Designing a minibinder for an R3H domain-containing protein

The target is an R3H domain-containing protein from Protostomia: MLFADSSVETQYTDSSGVDLENFIKMTLNKNRNDRVMLLKLESDMICYIKESKNPYLKFPQMTSYHRMLVHRVAAFFGLDHNIDQSGKSVIVNKTANTRV

The starting binder is: MSSSEGETAAIERMQRFYDRVDEDPELDRLLDRLDDNPATREELERLRALLREAFADDPDLQAFIEPFFAFRERLLQ

This is the structural model for those sequences.
């Protein structure tokens, strides 16, 4: 499960009538590999926030779809998120707004 | 495949979108930059031009993309 209560509704919806939050929920239910990845992203970011003293956490090279997931999860935790020099890996770091 | 046709279409549309992004390094780089930065008007105009070119032969994706840009342009006014 992504870190938030799944009953929480967001105002961000596209004009086609299907919001991004529902896409993520359906992917978790229908795509086992993406579900495993989302759970690992959540776990890795929580561990980084709570336990790590590194100034950055760098994720592996990923497809643009999976990097979009990293960006979204990082934003949820209030982490800064940027792309590395290769253009294929997301780097996150803590901010004053970061929280679990 | 009867109960979730709109939901399935949205997933497939999103997947086709990102598959095409992976094939175009400029589009990929620009989209990632916009996901981690506030967009300027110039960046949105460039992204729209790249997406219109990349999906010129896919009107379903064009219809999905264009409302997003109209909304973002209003925010930059």
């Amino acid at each position: 499960m992504l870190f938030a209560d799944s009953s929480v509704e967001t105002q961000y919806t596209d004009s086609s009538g299907v919001d991004l939050e529902n896409f993520i929920k359906m992917t978790l239910n229908k795509n086992r590999n993406d579900r495993v990845m989302l759970l690992k992203l959540e776990s890795d970011m929580i561990c980084y926030i709570k336990e790590s003293k590194n100034p950055y956490l760098k994720f592996p090279q990923m497809t643009s779809y999976h990097r979009m997931l990293v960006h979204r999860v990082a934003a949820f935790f209030g982490l800064d998120h940027n792309i590395d020099q290769s253009g294929k890996s997301v780097i996150v770091n803590k901010t004053a707004n970061t929280r679990v | 495949m009867s109960s979730s046709e709109g939901e399935t279409a949205a997933i497939e549309r999103m997947q086709r979108f990102y598959d095409r992004v992976d094939e175009d390094p400029e589009l990929d780089r620009l989209l990632d930059r916009l996901d981690d930065n506030p967009a300027t008007r110039e960046e949105l105009e460039r992204l729209r031009a790249l997406l219109r070119e990349a999906f010129a032969d896919d009107p379903d994706l064009q219809a999905f993309i264009e409302p997003f840009f109209a909304f973002r342009e209003r925010l930059l006014q």

None of these binders has been made or tested; all structures and binding effects are predictions.

Is it worth changing the binder's E to K at position 7 and Y to L at position 18?

Result: Probably not; binding is predicted to fall. In the starting design's first helix, E7 rests on target M26, while Y18 lies against target S64, Y65 and M68, its backbone hydrogen-bonding to S64. The mutant has no reliable pose, and either mutation could be responsible.

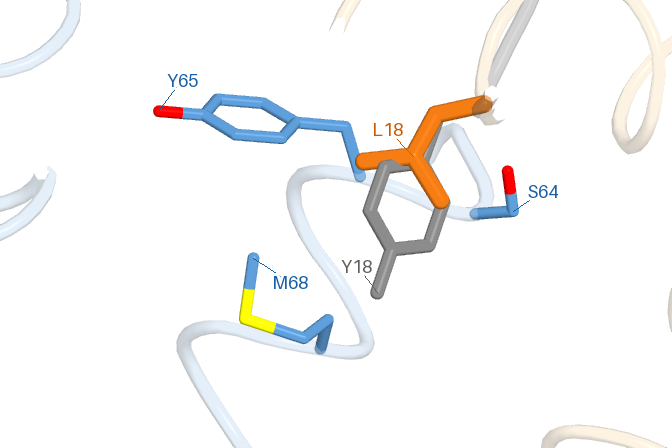
Y to L at position 18 near target S64, Y65 and M68, with the old side chain gray, the new orange and the target blue. In every panel, a dashed line is a polar contact in that particular model; the description keeps to bonds found in a majority of the models.

What do E to R at position 7 and I to E at position 11 do to binding?

Result: They are predicted to impair it. Binder I11 sits against target F23, a greasy neighbor that may suit a carboxylate poorly. Again, no dependable pose emerges to separate the two effects.

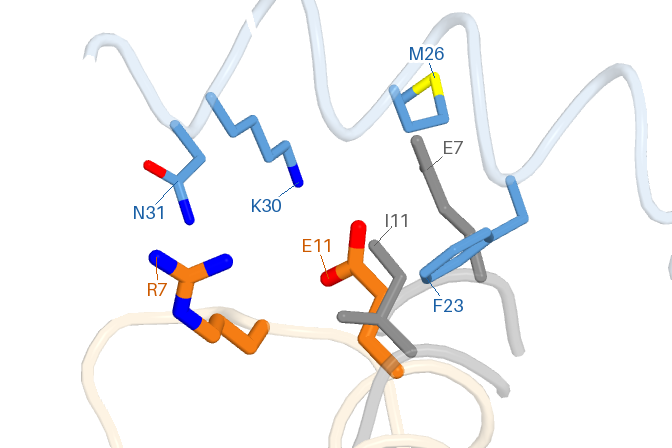
The mutations at positions 7 and 11 near target F23, M26, K30 and N31.

Does a mutant with D to M at position 35 and D to F at position 36 gain or lose affinity?

Result: It gains a great deal of predicted affinity, and both mutations are kept. The binder docks differently. On its second helix, M35 meets target F3, where D35 touched target H71. D36 lay against target H81 and N82 and hydrogen-bonded to the I83 backbone; F36 nestles among target M68, H71, R72 and H81. Hydrophobic side chains plausibly suit these surfaces better, though neither can be credited alone.

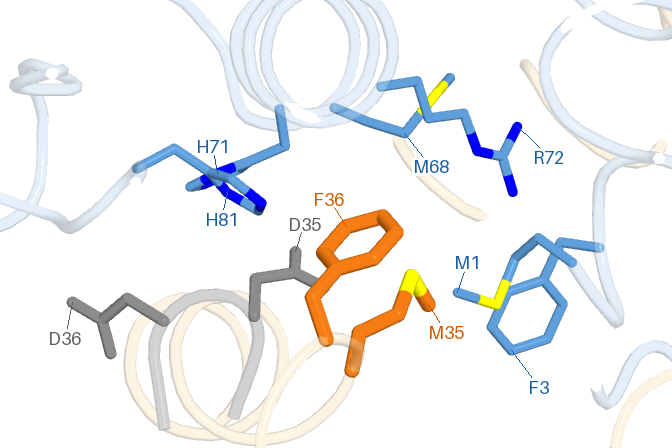
The mutations at positions 35 and 36 with target F3, M68, H71, R72 and H81.

Is M to E at position 14 worth making?

Result: Probably, yes. A large gain in binding is predicted, and this becomes the best design so far. Position 14 trades packing on target Y65 for a salt bridge with target K30. The pose shifts, bringing binder V21 against target S64 and binder D32 against target R67 and H71, while contacts with target F3 lapse. The new charge pair may anchor this arrangement.

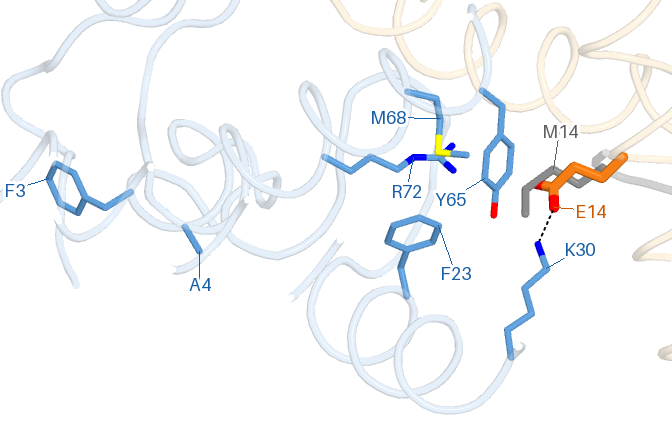
M to E at position 14 with target K30, Y65 and nearby residues.

How does M to E at position 35 affect binding?

Result: It impairs predicted binding. M35 now only grazes target S15 and S16, whereas E35 forms a salt bridge with target R72. However, binder V21 leaves target S64, and binder N37 loses its hydrogen bond to the target's H81 backbone. One added charge pair apparently cannot repay losses elsewhere.

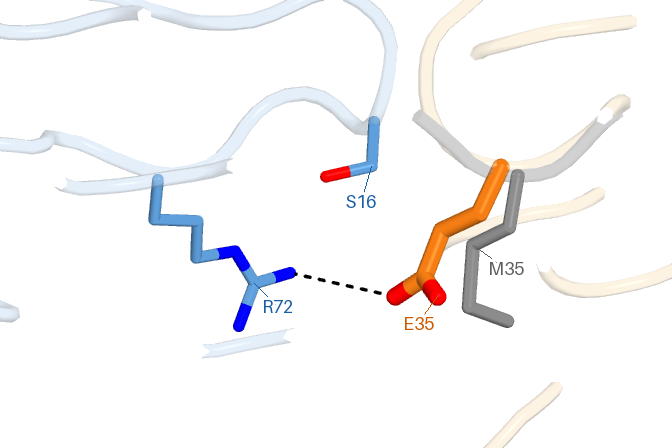
M to E at position 35 with target S16 and R72.

Does affinity rise or fall with D to Q at position 32 and F to Q at position 71?

Result: It is predicted to fall sharply. Binder D32 has a salt bridge with target R67 and a hydrogen bond to target H71. Neutral Q32 loses both, reaching the target's G87 backbone instead. On the binder's fourth helix, F71 covers target S16 and G17, but Q71 touches only G17.

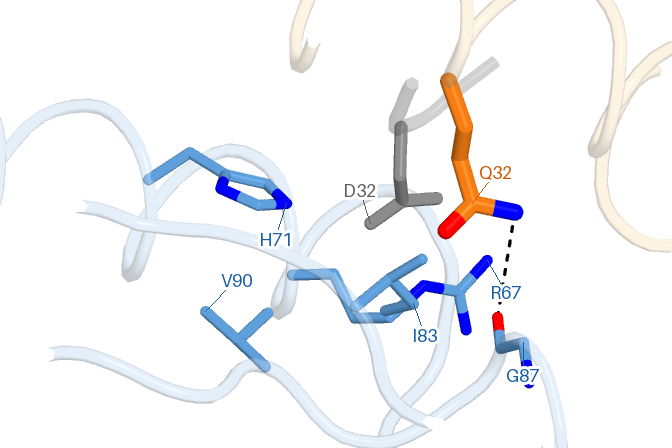
D to Q at position 32 with target R67, H71, I83 and G87.

Is F to Q at position 71 worthwhile alone?

Result: Probably not; weaker binding is expected. Binder Q71 finds no lasting contact, and the pose moves. The flat phenyl ring probably rests on the target's S16–G17 loop better than a flexible amide can.

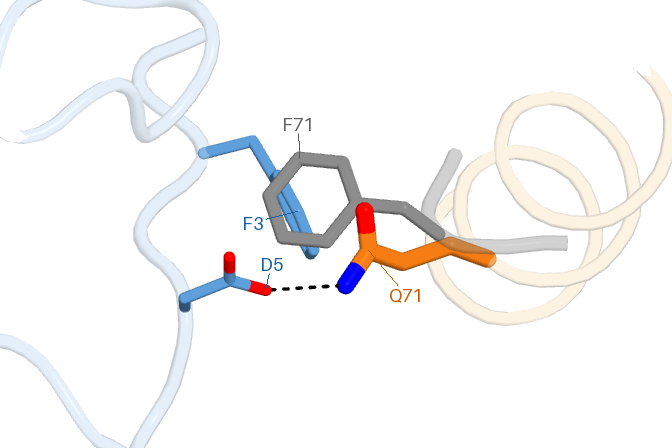
F to Q at position 71 with target F3 and D5.

What happens to binding with E to K at position 14 and F to Y at position 71?

Result: It weakens in the prediction. K14 exchanges the salt bridge to target K30 for one to target D34 and hydrogen-bonds to target Y65, while binder I11 slips off K30. Binder Y71 retains the loop contacts and adds target S15. The charge reversal is thus the likelier cause, though it is not isolated.

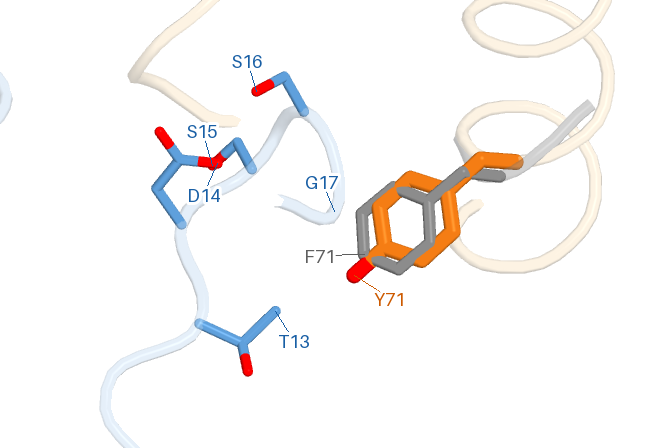
F to Y at position 71 beside target T13 through G17.

Does a mutant with Y to S at position 18 and F to S at position 71 gain or lose affinity?

Result: It loses much of its predicted affinity. No trustworthy pose remains. Serine is presumably too small to replace rings lying against target S64, Y65 and M68 on one side and S16 and G17 on the other.

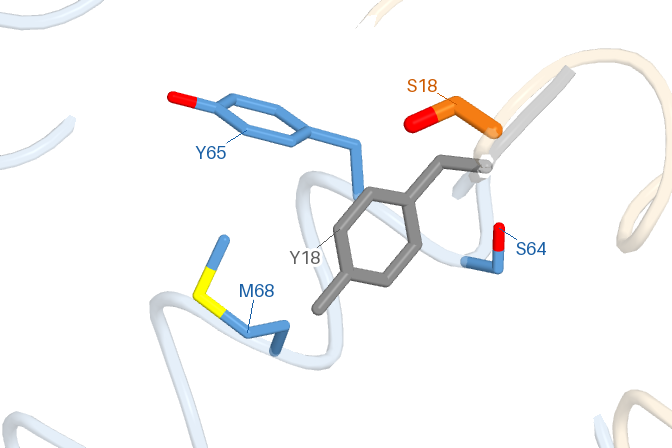
Y to S at position 18 near target S64, Y65 and M68.

Is I to L at position 11 worth trying?

Result: Probably not; a drop in binding is predicted. Both side chains lean on target K30, so the contacts do not explain the difference.

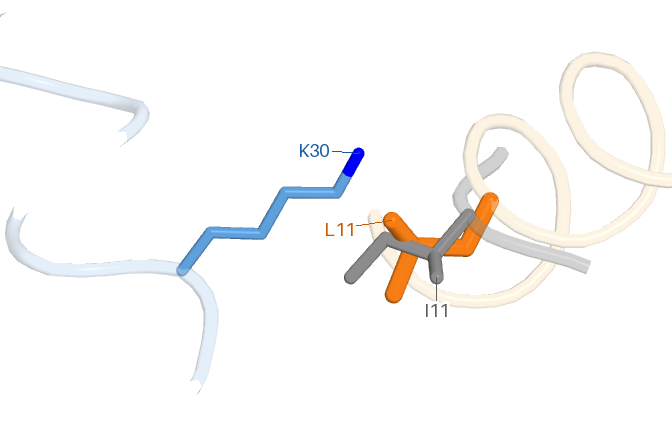
I to L at position 11 with target K30.

What does D to Q at position 32 do alone?

Result: It impairs modelled binding, though less than when paired with glutamine at position 71. Q32 hydrogen-bonds to target R67, H71 and the G87 backbone, but cannot form a salt bridge. Negative charge beside R67 seems more valuable than extra hydrogen bonds.

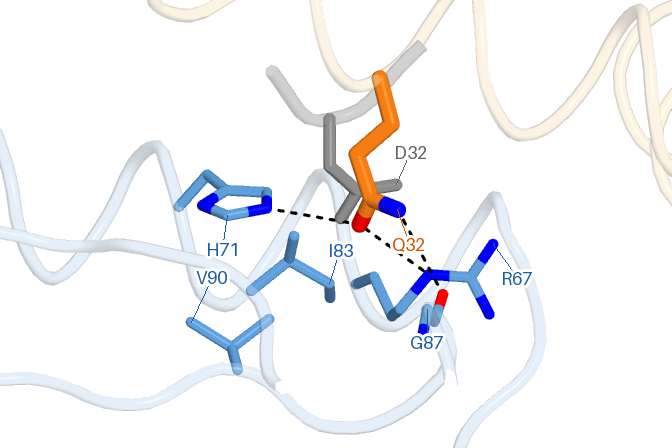
D to Q at position 32 with target R67, H71, I83 and G87.

Does F to V at position 71 raise or lower affinity?

Result: It lowers predicted affinity. Valine is hydrophobic but short, and does not hold target S16 and G17. The binder shifts, and its V21 leaves target S64.

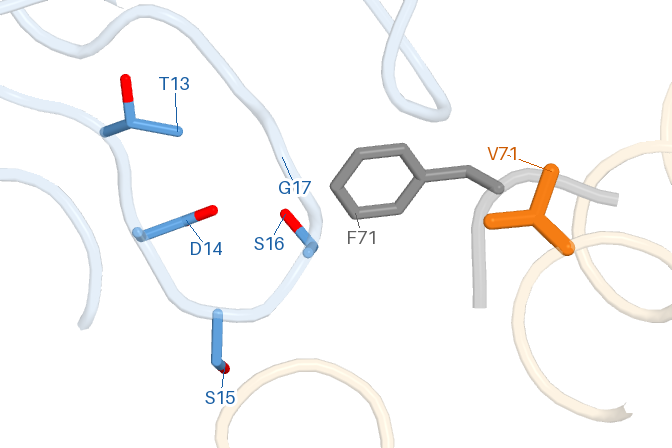
F to V at position 71 beside target T13 through G17.

Is R to I at position 72 worth making?

Result: Probably not; binding is predicted to fall steeply. Binder R72 lies against target S15 and hydrogen-bonds to its backbone. Isoleucine lacks that reach and donor group, and makes no stable contact. The pose changes, with binder D32 losing its packing on target R67 and I83, suggesting that the arginine steadies the wider interface.

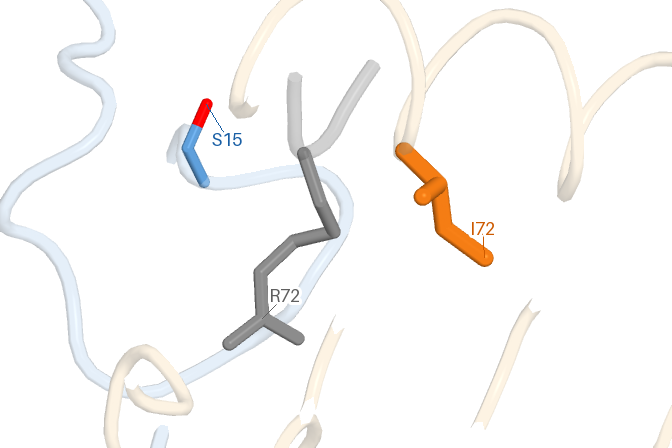
R to I at position 72 with target S15.

How does F to L at position 71 affect binding?

Result: It is expected to impair it. Though larger than valine, leucine also loses the target's S16–G17 loop as the pose drifts. Hydrophobicity alone appears insufficient here.

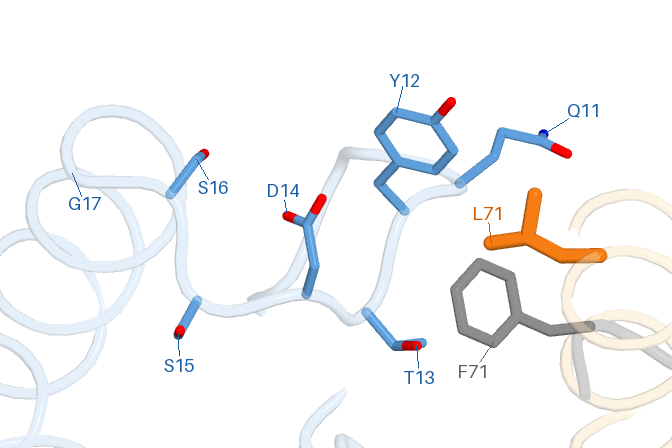
F to L at position 71 beside target Q11 through G17.

Does the mutant with F to K at position 71 gain or lose affinity?

Result: It loses predicted affinity. Lysine is long but finds no steady partner. In the shifted pose, binder F36 leaves target M68 for H81 and N82. Length seems no substitute for a ring.

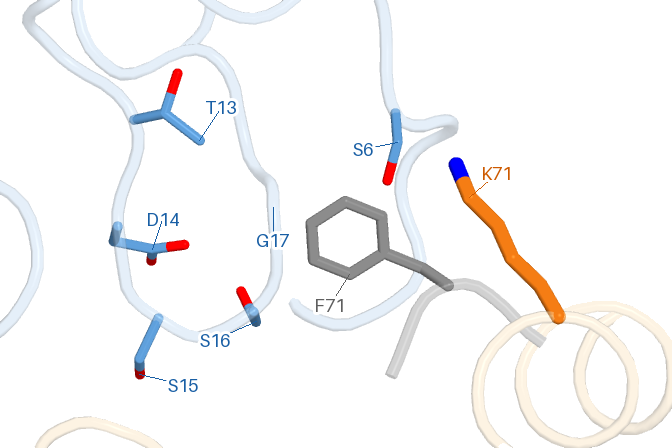
F to K at position 71 with target S6 and T13 through G17.

Is it worth combining D to H at position 32 with F to K at position 71?

Result: Probably not; a large loss of binding is predicted. Binder K71 again lacks a partner. H32 gives up the salt bridge with target R67 and hydrogen-bonds to target S64, while binder Y18 and D22 lose hydrogen bonds to that serine. Since lysine alone costs less, the histidine appears to add harm.

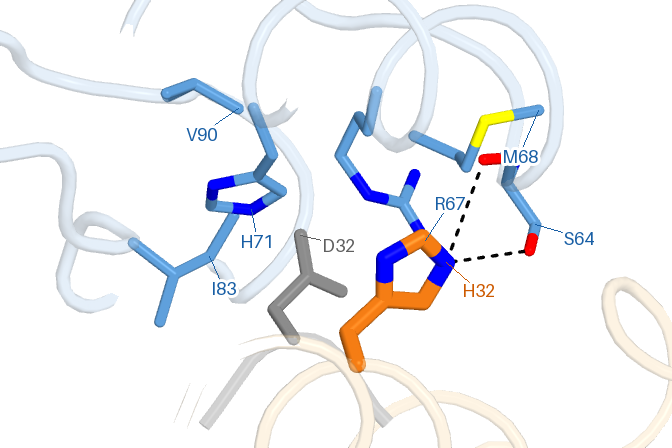
D to H at position 32 with target S64, R67, M68 and H71.

What does D to E at position 28 do to binding?

Result: It impairs it, by prediction. This second-helix position keeps its salt bridges with target R67 and K88, but binder Y18 and V21 lose contacts with target S64. The extra methylene may nudge neighboring contacts out of place.

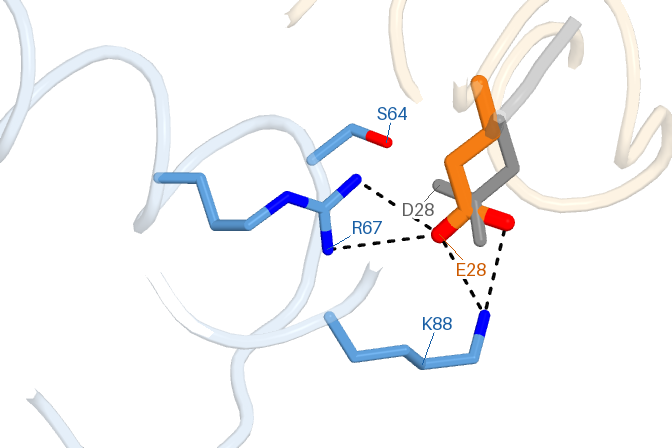
D to E at position 28 with target S64, R67 and K88.

Does affinity rise or fall with I to A at position 11 and F to S at position 68?

Result: It is predicted to fall. A11 no longer holds target K30. Binder S68 replaces the ring's packing on target S16 with a hydrogen bond, and binder R72 loses its bond to the target's S15 backbone. Either truncation could matter.

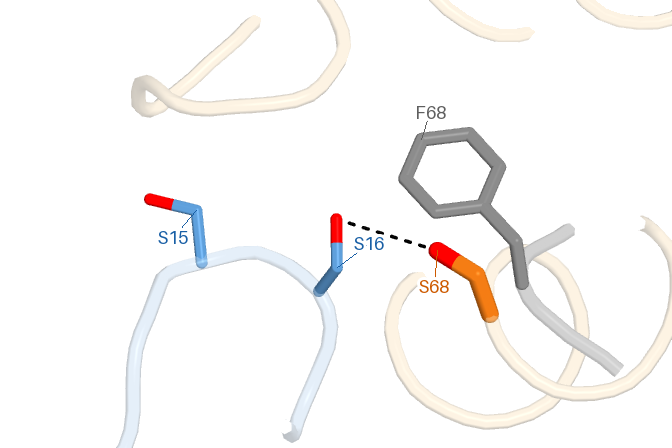
F to S at position 68 with target S15 and S16.

The best design overall carries M to E at position 14, D to M at position 35 and D to F at position 36. It has a confidently modelled interface and is predicted to bind far better than the start: MSSSEGETAAIEREQRFYDRVDEDPELDRLLDRLMFNPATREELERLRALLREAFADDPDLQAFIEPFFAFRERLLQ

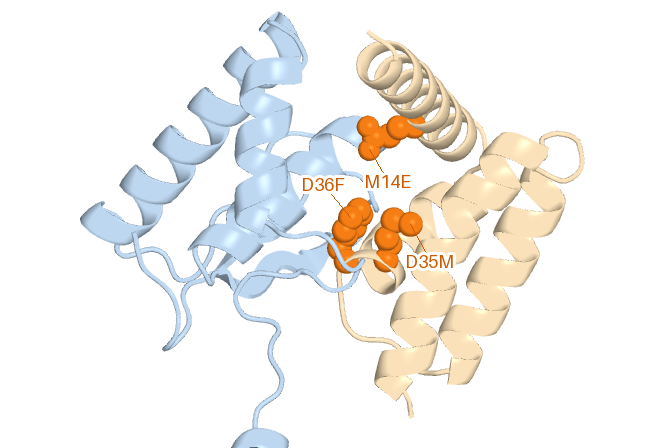
The final complex, with the target pale blue, the binder pale orange and the mutated side chains as orange spheres.

For this target, the predictions favor acidic side chains facing its basic ones: binder E14 at K30, D28 at R67 and K88, and D32 at R67. They favor I11 against target K30, Y18 with V21 and D22 around target S64, and F36 on target M68 and H71, with methionine preferred to glutamate at position 35. The target's S15–G17 loop appears to want aromatic rings, binder F68 and especially F71, together with a long hydrogen-bond donor, binder R72.

The predictions argue against neutralizing position 32, replacing the ring at position 71 with an aliphatic or nonaromatic polar side chain, or losing the arginine at position 72. Even conservative swaps at positions 11 and 28 are disfavored, as are new polar contacts gained at the expense of established ones.